The binder covers a surface of a bacterial nuclear transport factor 2 family protein that is formed by one helix, several strands and their adjoining loops. Phenylalanine, proline and methionine side chains make much of this surface nonpolar, with arginines and aspartates around its margins.

Target sequence: MRVARLLALAALPFLVPRQAVSQSIEELAAQVRAEETAFASTMAERDLASFLSYVSDEAVFFTGRELRGVEAIERGWRAFFAGDDAPFSWEPTDVVVLDSGTLALSSGPVLDPDGNRMGTFNSVWRLEADGRWRVVFDRGCPPCDCPE

Starting binder sequence: SRFAKTFRQMLKNVEDEEEVEALAYLFAFFYYAAIEPDGNEEIEKEFRELASEFVEALEEIIEEEDDE

In silico complex, binder last:
């Protein structure tokens, strides 16, 4: 009787979710890179609903003005989904995950429809409670011809 | 250019102020990127034509709001 209770108590730590403690920073960066790539594909696919599914409920986008929350982001960004052709594309080249494993910066080129680099995007991704990475901040930057 | 064609399509579908501000941001983003230090007169002319079309679309939206 006492041995069985001790064994049951020793097993309780194994019921804790293990996924939150098992992934390396490199594995998490690969996840965010894949999520950013899939997010960018929604623009090429002209799929606004899928685009918004990657966006956190509390996200803030800086697209000419501060767009706070999914509803404001939808009202601003739906203009870019009008018509059959995407006005731009982007891809991640740099992804950095914080040591906590819950926040990441993703960055890379923004391209015009002919593939010319028009600037740089920066997005901040958060690992949310449901286990999904979602965008919480987004801002683009035009290129700068600054002396090196 | 392909951007100019795409931008004109977006202008035809603009209905409200948030869309106007998003298009203004994209225009400025791409205009700044398209201008080299030496400039390209043909590219600048294309963007000036787009800017005129954008202003006309904005004036139409404002007139609808004033009519209410």
């Amino acid at each position: 009787m006492r041995v069985a209770r001790l064994l049951a108590l020793a097993a309780l730590p194994f019921l804790v979710p293990r996924q939150a403690v098992s992934q390396s920073i490199e594995e998490l960066a690969a996840q965010v890179r894949a999520e950013e790539t899939a997010f960018a594909s929604t623009m090429a696919e002209r799929d606004l609903a899928s685009f918004l599914s990657y966006v956190s409920d509390e996200a803030v986008f800086f697209t000419g003005r501060e767009l706070r929350g999914v509803e404001a982001i939808e009202r601003g960004w739906r203009a870019f989904f009008a018509g059959d052709d995407a006005p731009f594309s982007w891809e991640p080249t740099d992804v950095v995950v914080l040591d906590s494993g819950t926040l990441a910066l993703s960055s890379g080129p923004v391209l015009d429809p002919d593939g010319n680099r028009m600037g740089t995007f920066n997005s901040v991704w958060r690992l949310e409670a449901d286990g999904r990475w979602r965008v919480v901040f987004d801002r683009g930057c035009p290129p700068c011809d600054c002396p090196e | 250019s392909r951007f100019a064609k795409t931008f004109r399509q977006m202008l035809k579908n603009v209905e409200d102020e948030e869309e106007v501000e998003a298009l203004a941001y994209l225009f400025a983003f791409f205009y700044y990127a398209a201008i080299e230090p030496d400039g390209n007169e043909e590219i600048e002319k294309e963007f000036r034509e787009l800017a005129s079309e954008f202003v006309e679309a904005l004036e139409e939206i404002i007139e609808e709001e004033d009519d209410e």

Two binder helices meet the target. The first runs past target residues Pro113, Pro87 and Ala79, and the second extends from Arg75 across Phe80 and Phe88 to Met118 and Pro142. All structures and effects on binding described here are computed, reflecting a model's assessment of each predicted interface rather than any measurement. Each variant is compared with the parent sequence, the best design so far.

## Variant 1: E18D

E18D is predicted to be neutral. Binder Glu18, in the second helix, packs against the target's Arg75 and forms a salt bridge with it. The shorter aspartate still touches Arg75 but pairs with Arg65, so one ionic partner apparently substitutes for another. The parent sequence is retained.

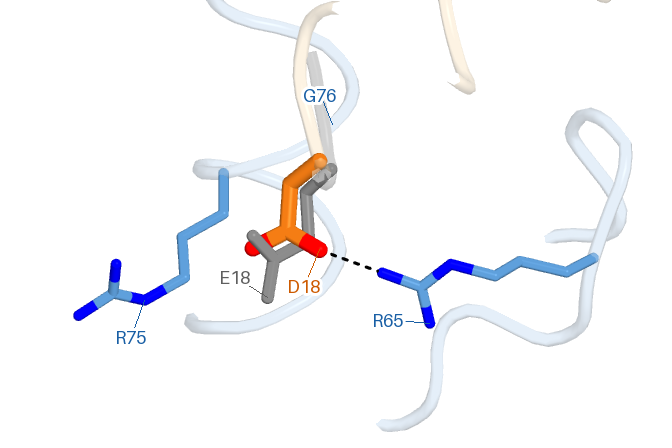
E18D near target Arg65, Arg75 and Gly76, with the old side chain gray, the new one orange and target residues blue. Throughout, dashed lines are the polar contacts of just the one model drawn; a bond that most other predictions lack is treated as absent in the text.

## Variant 2: A22I

With A22I, predicted binding is weaker. Binder Ala22 lies against target Gly76 and Phe80, and isoleucine additionally reaches Thr63 and Leu67. However, binder Glu18, Glu21 and Leu26 all lose packing contacts, suggesting that the larger side chain displaces its own helix. Alanine stays.

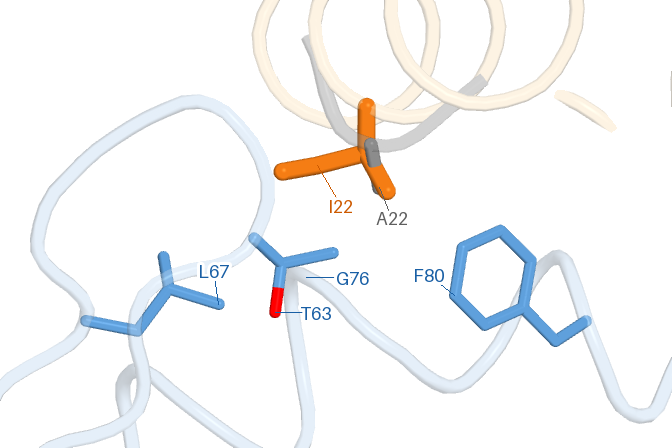
A22I with target Thr63, Leu67, Gly76 and Phe80.

## Variant 3: L23Q

The L23Q variant is much less likely to bind, by the model. Binder Leu23 rests on Ala79 and Phe80 of the target helix, whereas the glutamine variant cannot be placed reliably. A polar amide is probably ill suited to covering these nonpolar groups, and the mutation is discarded.

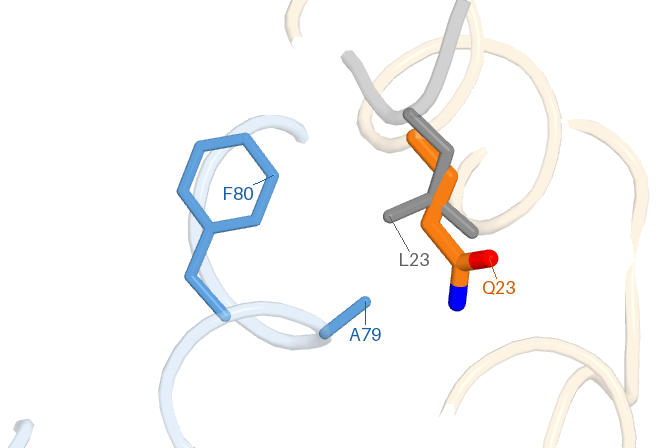
L23Q beside target Ala79 and Phe80.

## Variant 4: L26I

L26I leaves predicted binding essentially unchanged. Binder Leu26 sits among the target's Phe80, Pro87 and Phe88. Isoleucine loses the proline but keeps both aromatic partners, while nearby contacts are gained and lost. A hydrophobic side chain of the same size seems sufficient, although it does not displace the parent sequence.

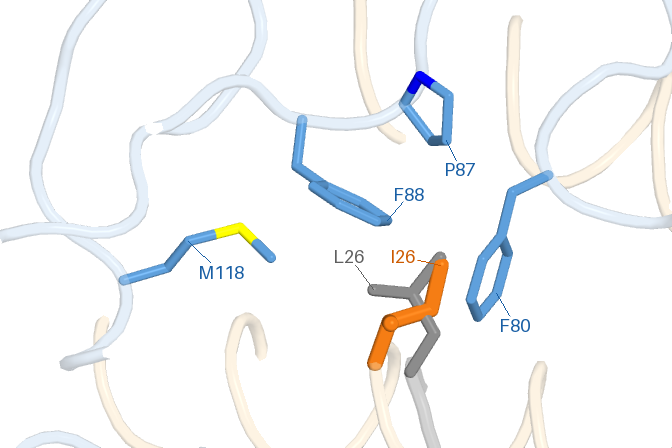
L26I among target Phe80, Pro87, Phe88 and Met118.

## Variant 5: E19K

E19K is expected to reduce affinity. Binder Glu19 packs against target Arg78 and Ala79 and forms a salt bridge with the arginine. Lysine keeps only the Ala79 contact, and binder Met10 and Asn13 also lose contacts. Replacing an attractive charge pair with like charges plausibly loosens this region, so glutamate is kept.

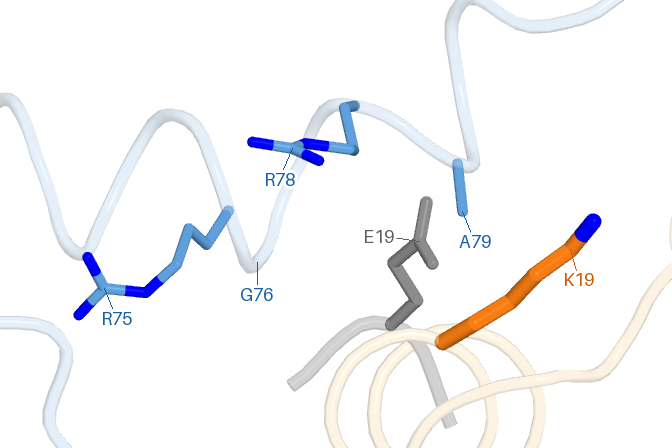
E19K with target Arg75, Gly76, Arg78 and Ala79.

## Variant 6: F30L

Predicted binding is reduced by F30L. The ring of binder Phe30 spans target Phe88, Asp112 and Met118, but leucine reaches only the methionine. The salt bridge from binder Arg2 to target Asp114 also disappears. Hydrophobicity alone seems insufficient without the reach of the ring, and Phe30 remains.

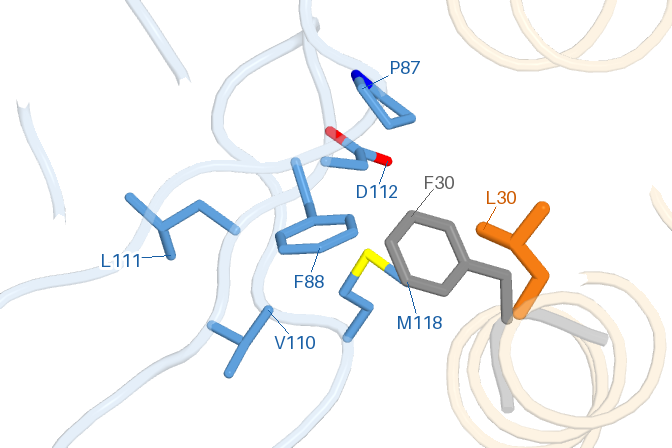
F30L near target Phe88, Val110, Asp112 and Met118.

## Variant 7: E21A

For E21A, predicted binding is about the same. Binder Glu21 forms a salt bridge with target Arg65; alanine gives this up but packs against Gly64 and Arg65. Binder Phe30 loses some packing, while Tyr25 gains a hydrogen bond to the backbone of target Phe62. The charge pair appears dispensable, but the parent sequence stands.

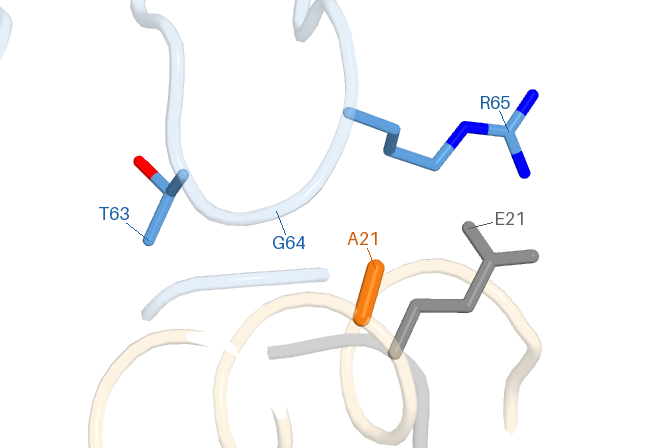
E21A beside target Thr63, Gly64 and Arg65.

## Variant 8: M10K

M10K is predicted to be strongly deleterious. From the first helix, binder Met10 contacts target Ala79, Phe80 and Pro87. With lysine, the model finds no dependable binding arrangement. Although both side chains are long and flexible, burying a charge against this nonpolar patch is probably costly. Methionine is retained.

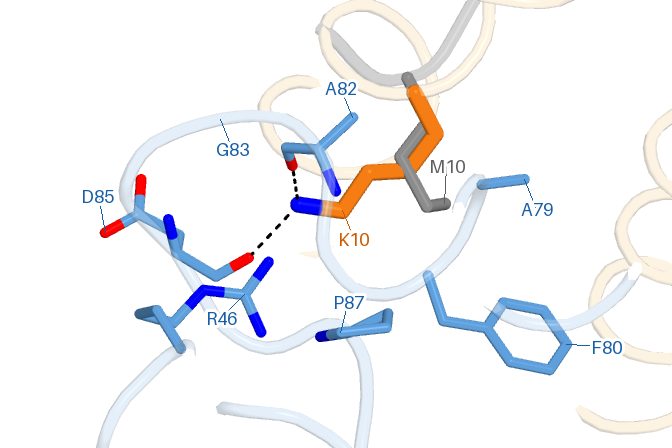
M10K near target Ala79, Phe80, Ala82 and Pro87.

## Variant 9: L26Q/F29G

Predicted binding is far weaker with L26Q/F29G. Binder Leu26 normally covers target Phe80, Pro87 and Phe88, while Phe29 lies across Val110, Met118, Gly119 and the stretch from Gly140 to Pro142. The variant has no well-defined bound position. Adding polarity at one site and removing a ring at the other could each be responsible, and neither mutation is kept.

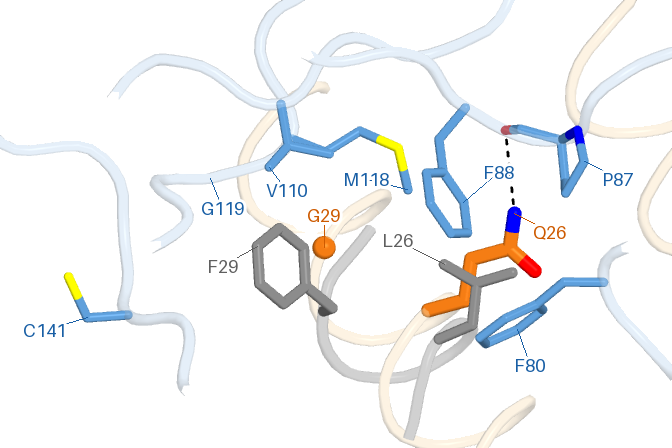
L26Q/F29G with target Phe80, Pro87, Phe88, Val110, Met118 and Cys141.

## Variant 10: Y25L

The Y25L mutation is predicted to be neutral. Binder Tyr25 packs against target Thr63 and Gly64 and hydrogen bonds to the backbone of Gly140. Leucine preserves the packing without that bond, implying that neither the ring nor its hydroxyl is essential. The parent sequence continues unchanged.

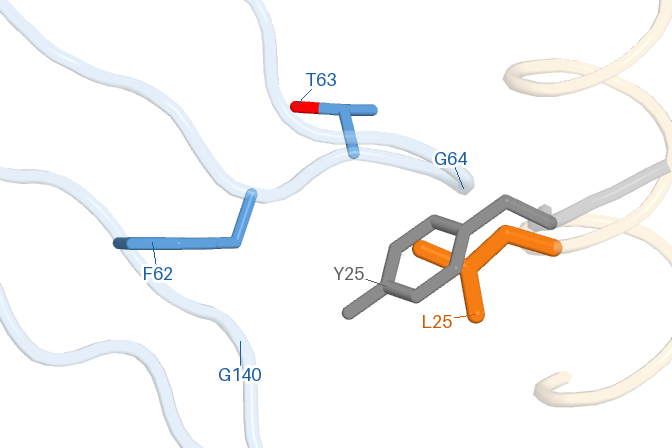
Y25L near target Phe62, Thr63, Gly64 and Gly140.

## Variant 11: L23I

With L23I, predicted binding is effectively unchanged. Isoleucine keeps the contact with target Ala79 but loses Phe80, and binder Thr6, Glu18 and Glu21 pick up packing elsewhere. Set beside L23Q, this suggests that nonpolar character matters more here than exact shape. Leucine stays.

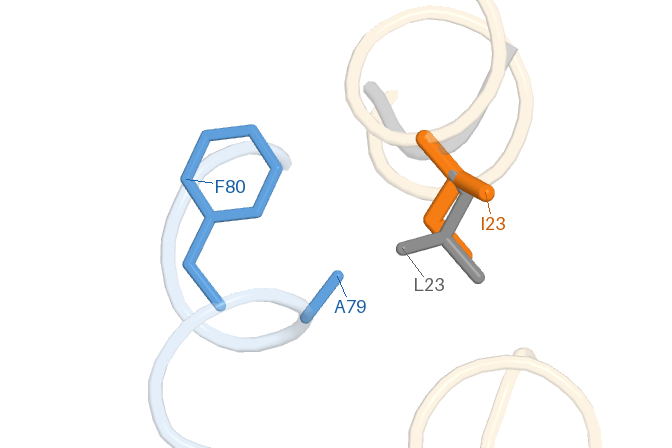
L23I beside target Ala79 and Phe80.

## Variant 12: Y25D

Y25D leaves predicted binding much as it was. Aspartate gives up the tyrosine's contacts with target Gly64 and Gly140, but hydrogen bonds to Thr63 and forms a salt bridge with Arg65. This site seems to accept either nonpolar packing or polar pairing. Tyr25 remains in the parent sequence.

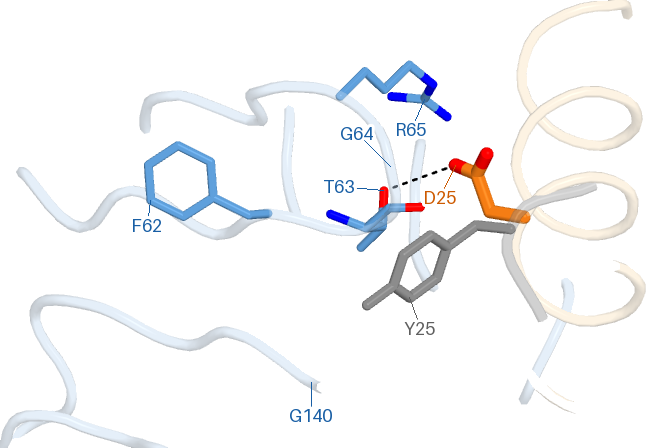
Y25D with target Thr63, Gly64, Arg65 and Gly140.

## Variant 13: L26A

L26A is expected to reduce affinity sharply. The model can no longer seat the binder with confidence, probably because a methyl group cannot fill the space among target Phe80, Pro87 and Phe88. Since isoleucine is tolerated, position 26 appears to need hydrophobic bulk. The mutation is dropped.

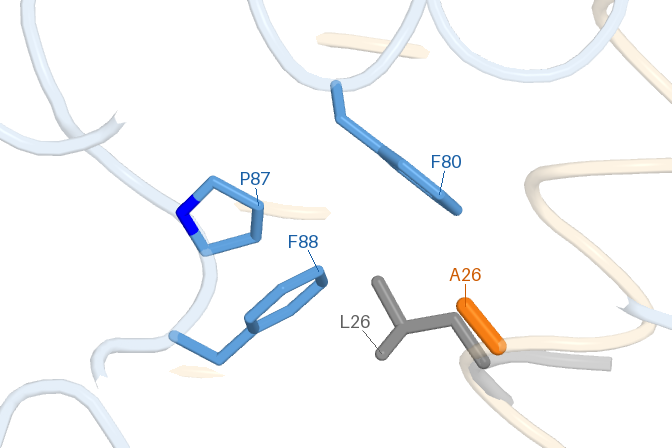
L26A among target Phe80, Pro87 and Phe88.

## Variant 14: R2G

R2G improves predicted binding. At the start of the first helix, binder Arg2 packs against target Pro113 and Asp114, hydrogen bonding to the backbone of the former and forming a salt bridge with the latter. Glycine instead hydrogen bonds to Asp114 through its own backbone.

Binder Phe3 leaves Pro113, while Lys5 gains a salt bridge and Thr6 a packing contact with target Asp85. Removing the arginine may let the helix settle toward the Asp85 loop. This variant becomes the parent sequence.

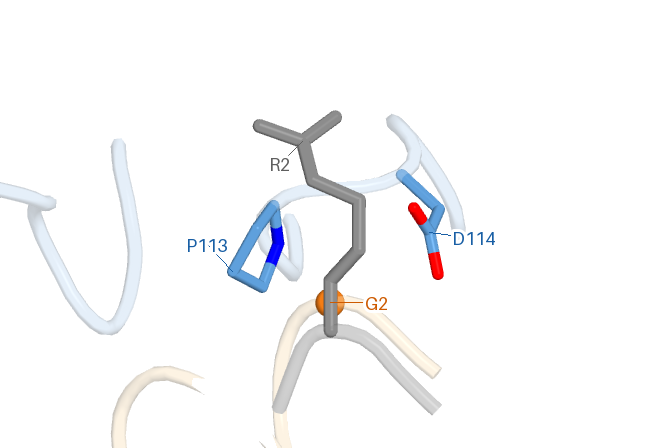
R2G beside target Pro113 and Asp114.

## Variant 15: T6A

T6A is predicted to be beneficial. Binder Thr6 now touches target Asp85, Ala86 and Pro87. Alanine loses Ala86, but binder Phe3 gains packing against Pro87, and Lys5 and Gln9 against Asp85. The smaller residue, which also favors helix formation, may allow a closer approach to the loop. T6A joins R2G in the parent sequence.

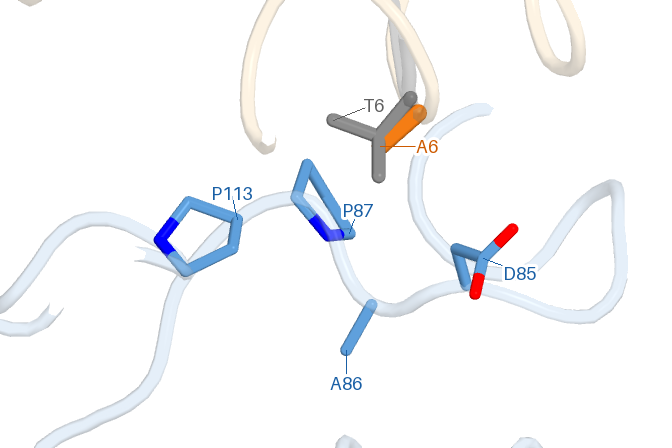
T6A with target Asp85, Ala86, Pro87 and Pro113.

## Variant 16: A22S/A33G

Predicted binding is stronger with A22S/A33G. Binder Ser22 keeps the alanine's contact with target Phe80 and adds hydrogen bonds to Arg65 and the backbone of Gly76. Farther along the helix, Ala33 packs against target Met118 and Pro143, whereas glycine only grazes that region. Binder Glu21 regains packing with Arg65, and Phe29 with Val110.

Serine may supply polar bonds without the crowding inferred for isoleucine, but the two mutations' contributions cannot be separated. Both enter the parent sequence.

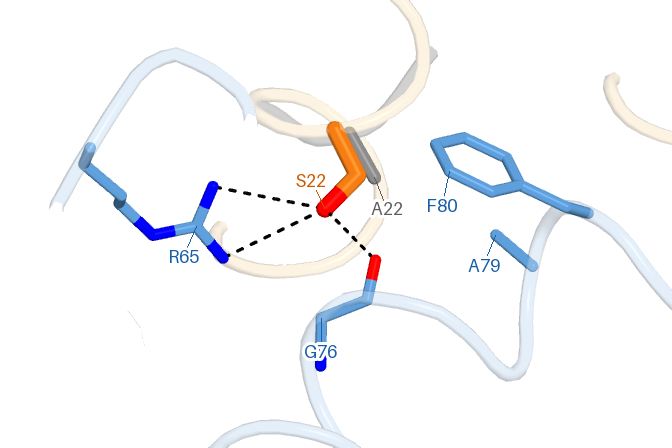
A22S with target Arg65, Gly76, Ala79 and Phe80.

## Variant 17: G33W

The G33W variant is less likely to bind, by the model. Tryptophan packs against target Met118 and Pro143, which glycine scarcely reaches, but binder Phe29 loses Val110 and Gly140. The large ring may prop this end of the helix away from the target. Glycine is retained.

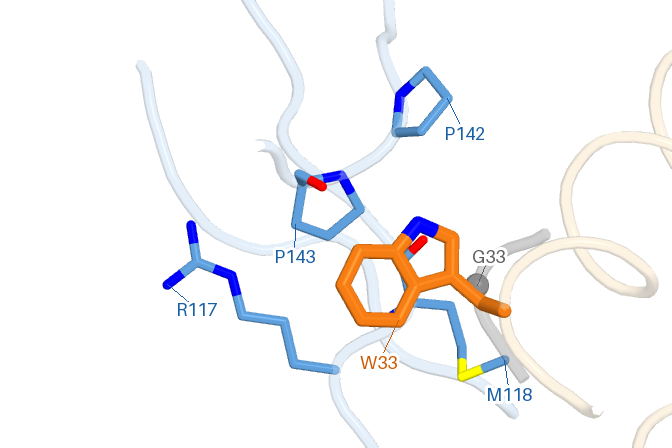
G33W near target Arg117, Met118, Pro142 and Pro143.

## Variant 18: A6I/Y25W

A6I/Y25W greatly reduces predicted binding. Binder Ile6 adds contacts with target Ala86 and Pro113, while Phe3 moves from Pro87 to Pro113 and Lys5 loses its salt bridge with Asp85. Binder Trp25 reaches target Phe80 but lacks the hydrogen bond to Gly140. Bulk at position 6 may undo the close approach allowed by alanine, though tryptophan could also contribute. Neither is carried forward.

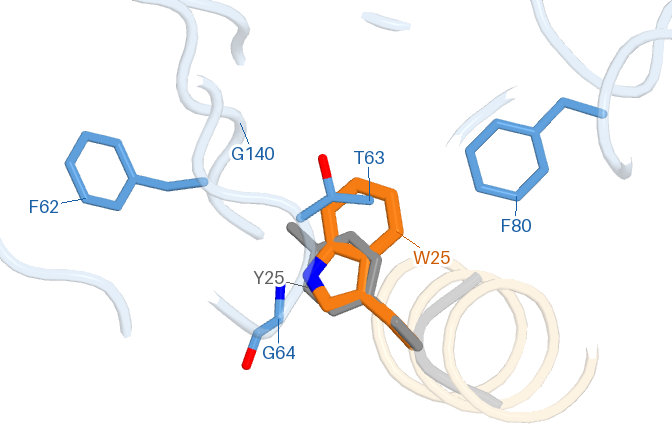
Y25W with target Phe62, Thr63, Gly64, Phe80 and Gly140.

## Variant 19: D38Q

D38Q is predicted to be deleterious. Binder position 38 lies in a loop, where neither aspartate nor glutamine touches the target consistently, so the contacts do not explain the result. Asp38 is kept.

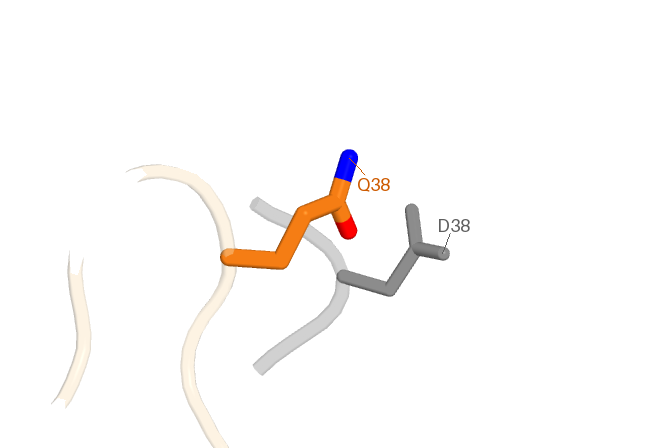
D38Q, with the old binder superimposed on the new pose and no target residue near enough to draw.

## The resulting design

The best design is R2G/T6A/A22S/A33G. Its predicted binding is much stronger than that of the starting binder, and its interface is modelled with confidence.

Final binder sequence: SGFAKAFRQMLKNVEDEEEVESLAYLFAFFYYGAIEPDGNEEIEKEFRELASEFVEALEEIIEEEDDE

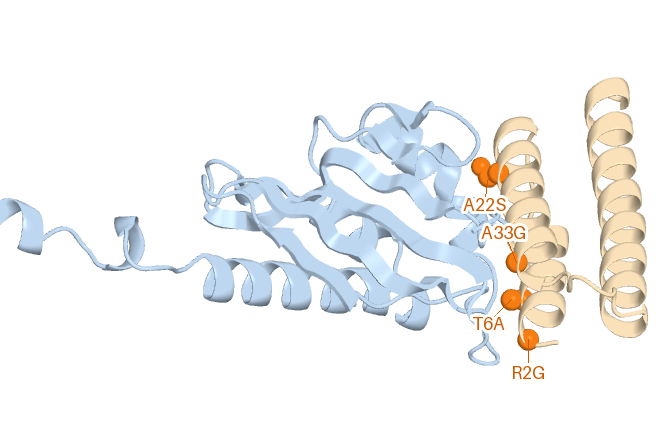
The final complex, with the target pale blue, the binder pale orange and side chains that differ from the start shown as orange spheres.

The predictions favor a hydrophobic center in which binder Met10, Leu23 and Leu26 cover target Ala79, Phe80, Pro87 and Phe88. Isoleucine is tolerated at 23 or 26, but lysine at 10, glutamine at 23 and alanine at 26 are best avoided. Phenylalanine is preferred to leucine at 30. Phe29 also packs broadly, although its role is not tested alone.

At the margins, the model favors glutamate at binder position 19, opposite target Arg78, over a positive charge. Either acidic residue serves at 18, position 21 tolerates alanine, and 25 accepts tyrosine, leucine or aspartate. Aspartate is preferred to glutamine at 38 for reasons that remain unclear.

Elsewhere, the predictions favor small residues: glycine at 2 and alanine at 6, with binder Lys5 and Gln9 engaging target Asp85, and serine at 22 together with glycine at 33. Bulky side chains at 22 and 33, and possibly at 6, are best avoided, since the contacts they add appear to come at the expense of their neighbors' fit.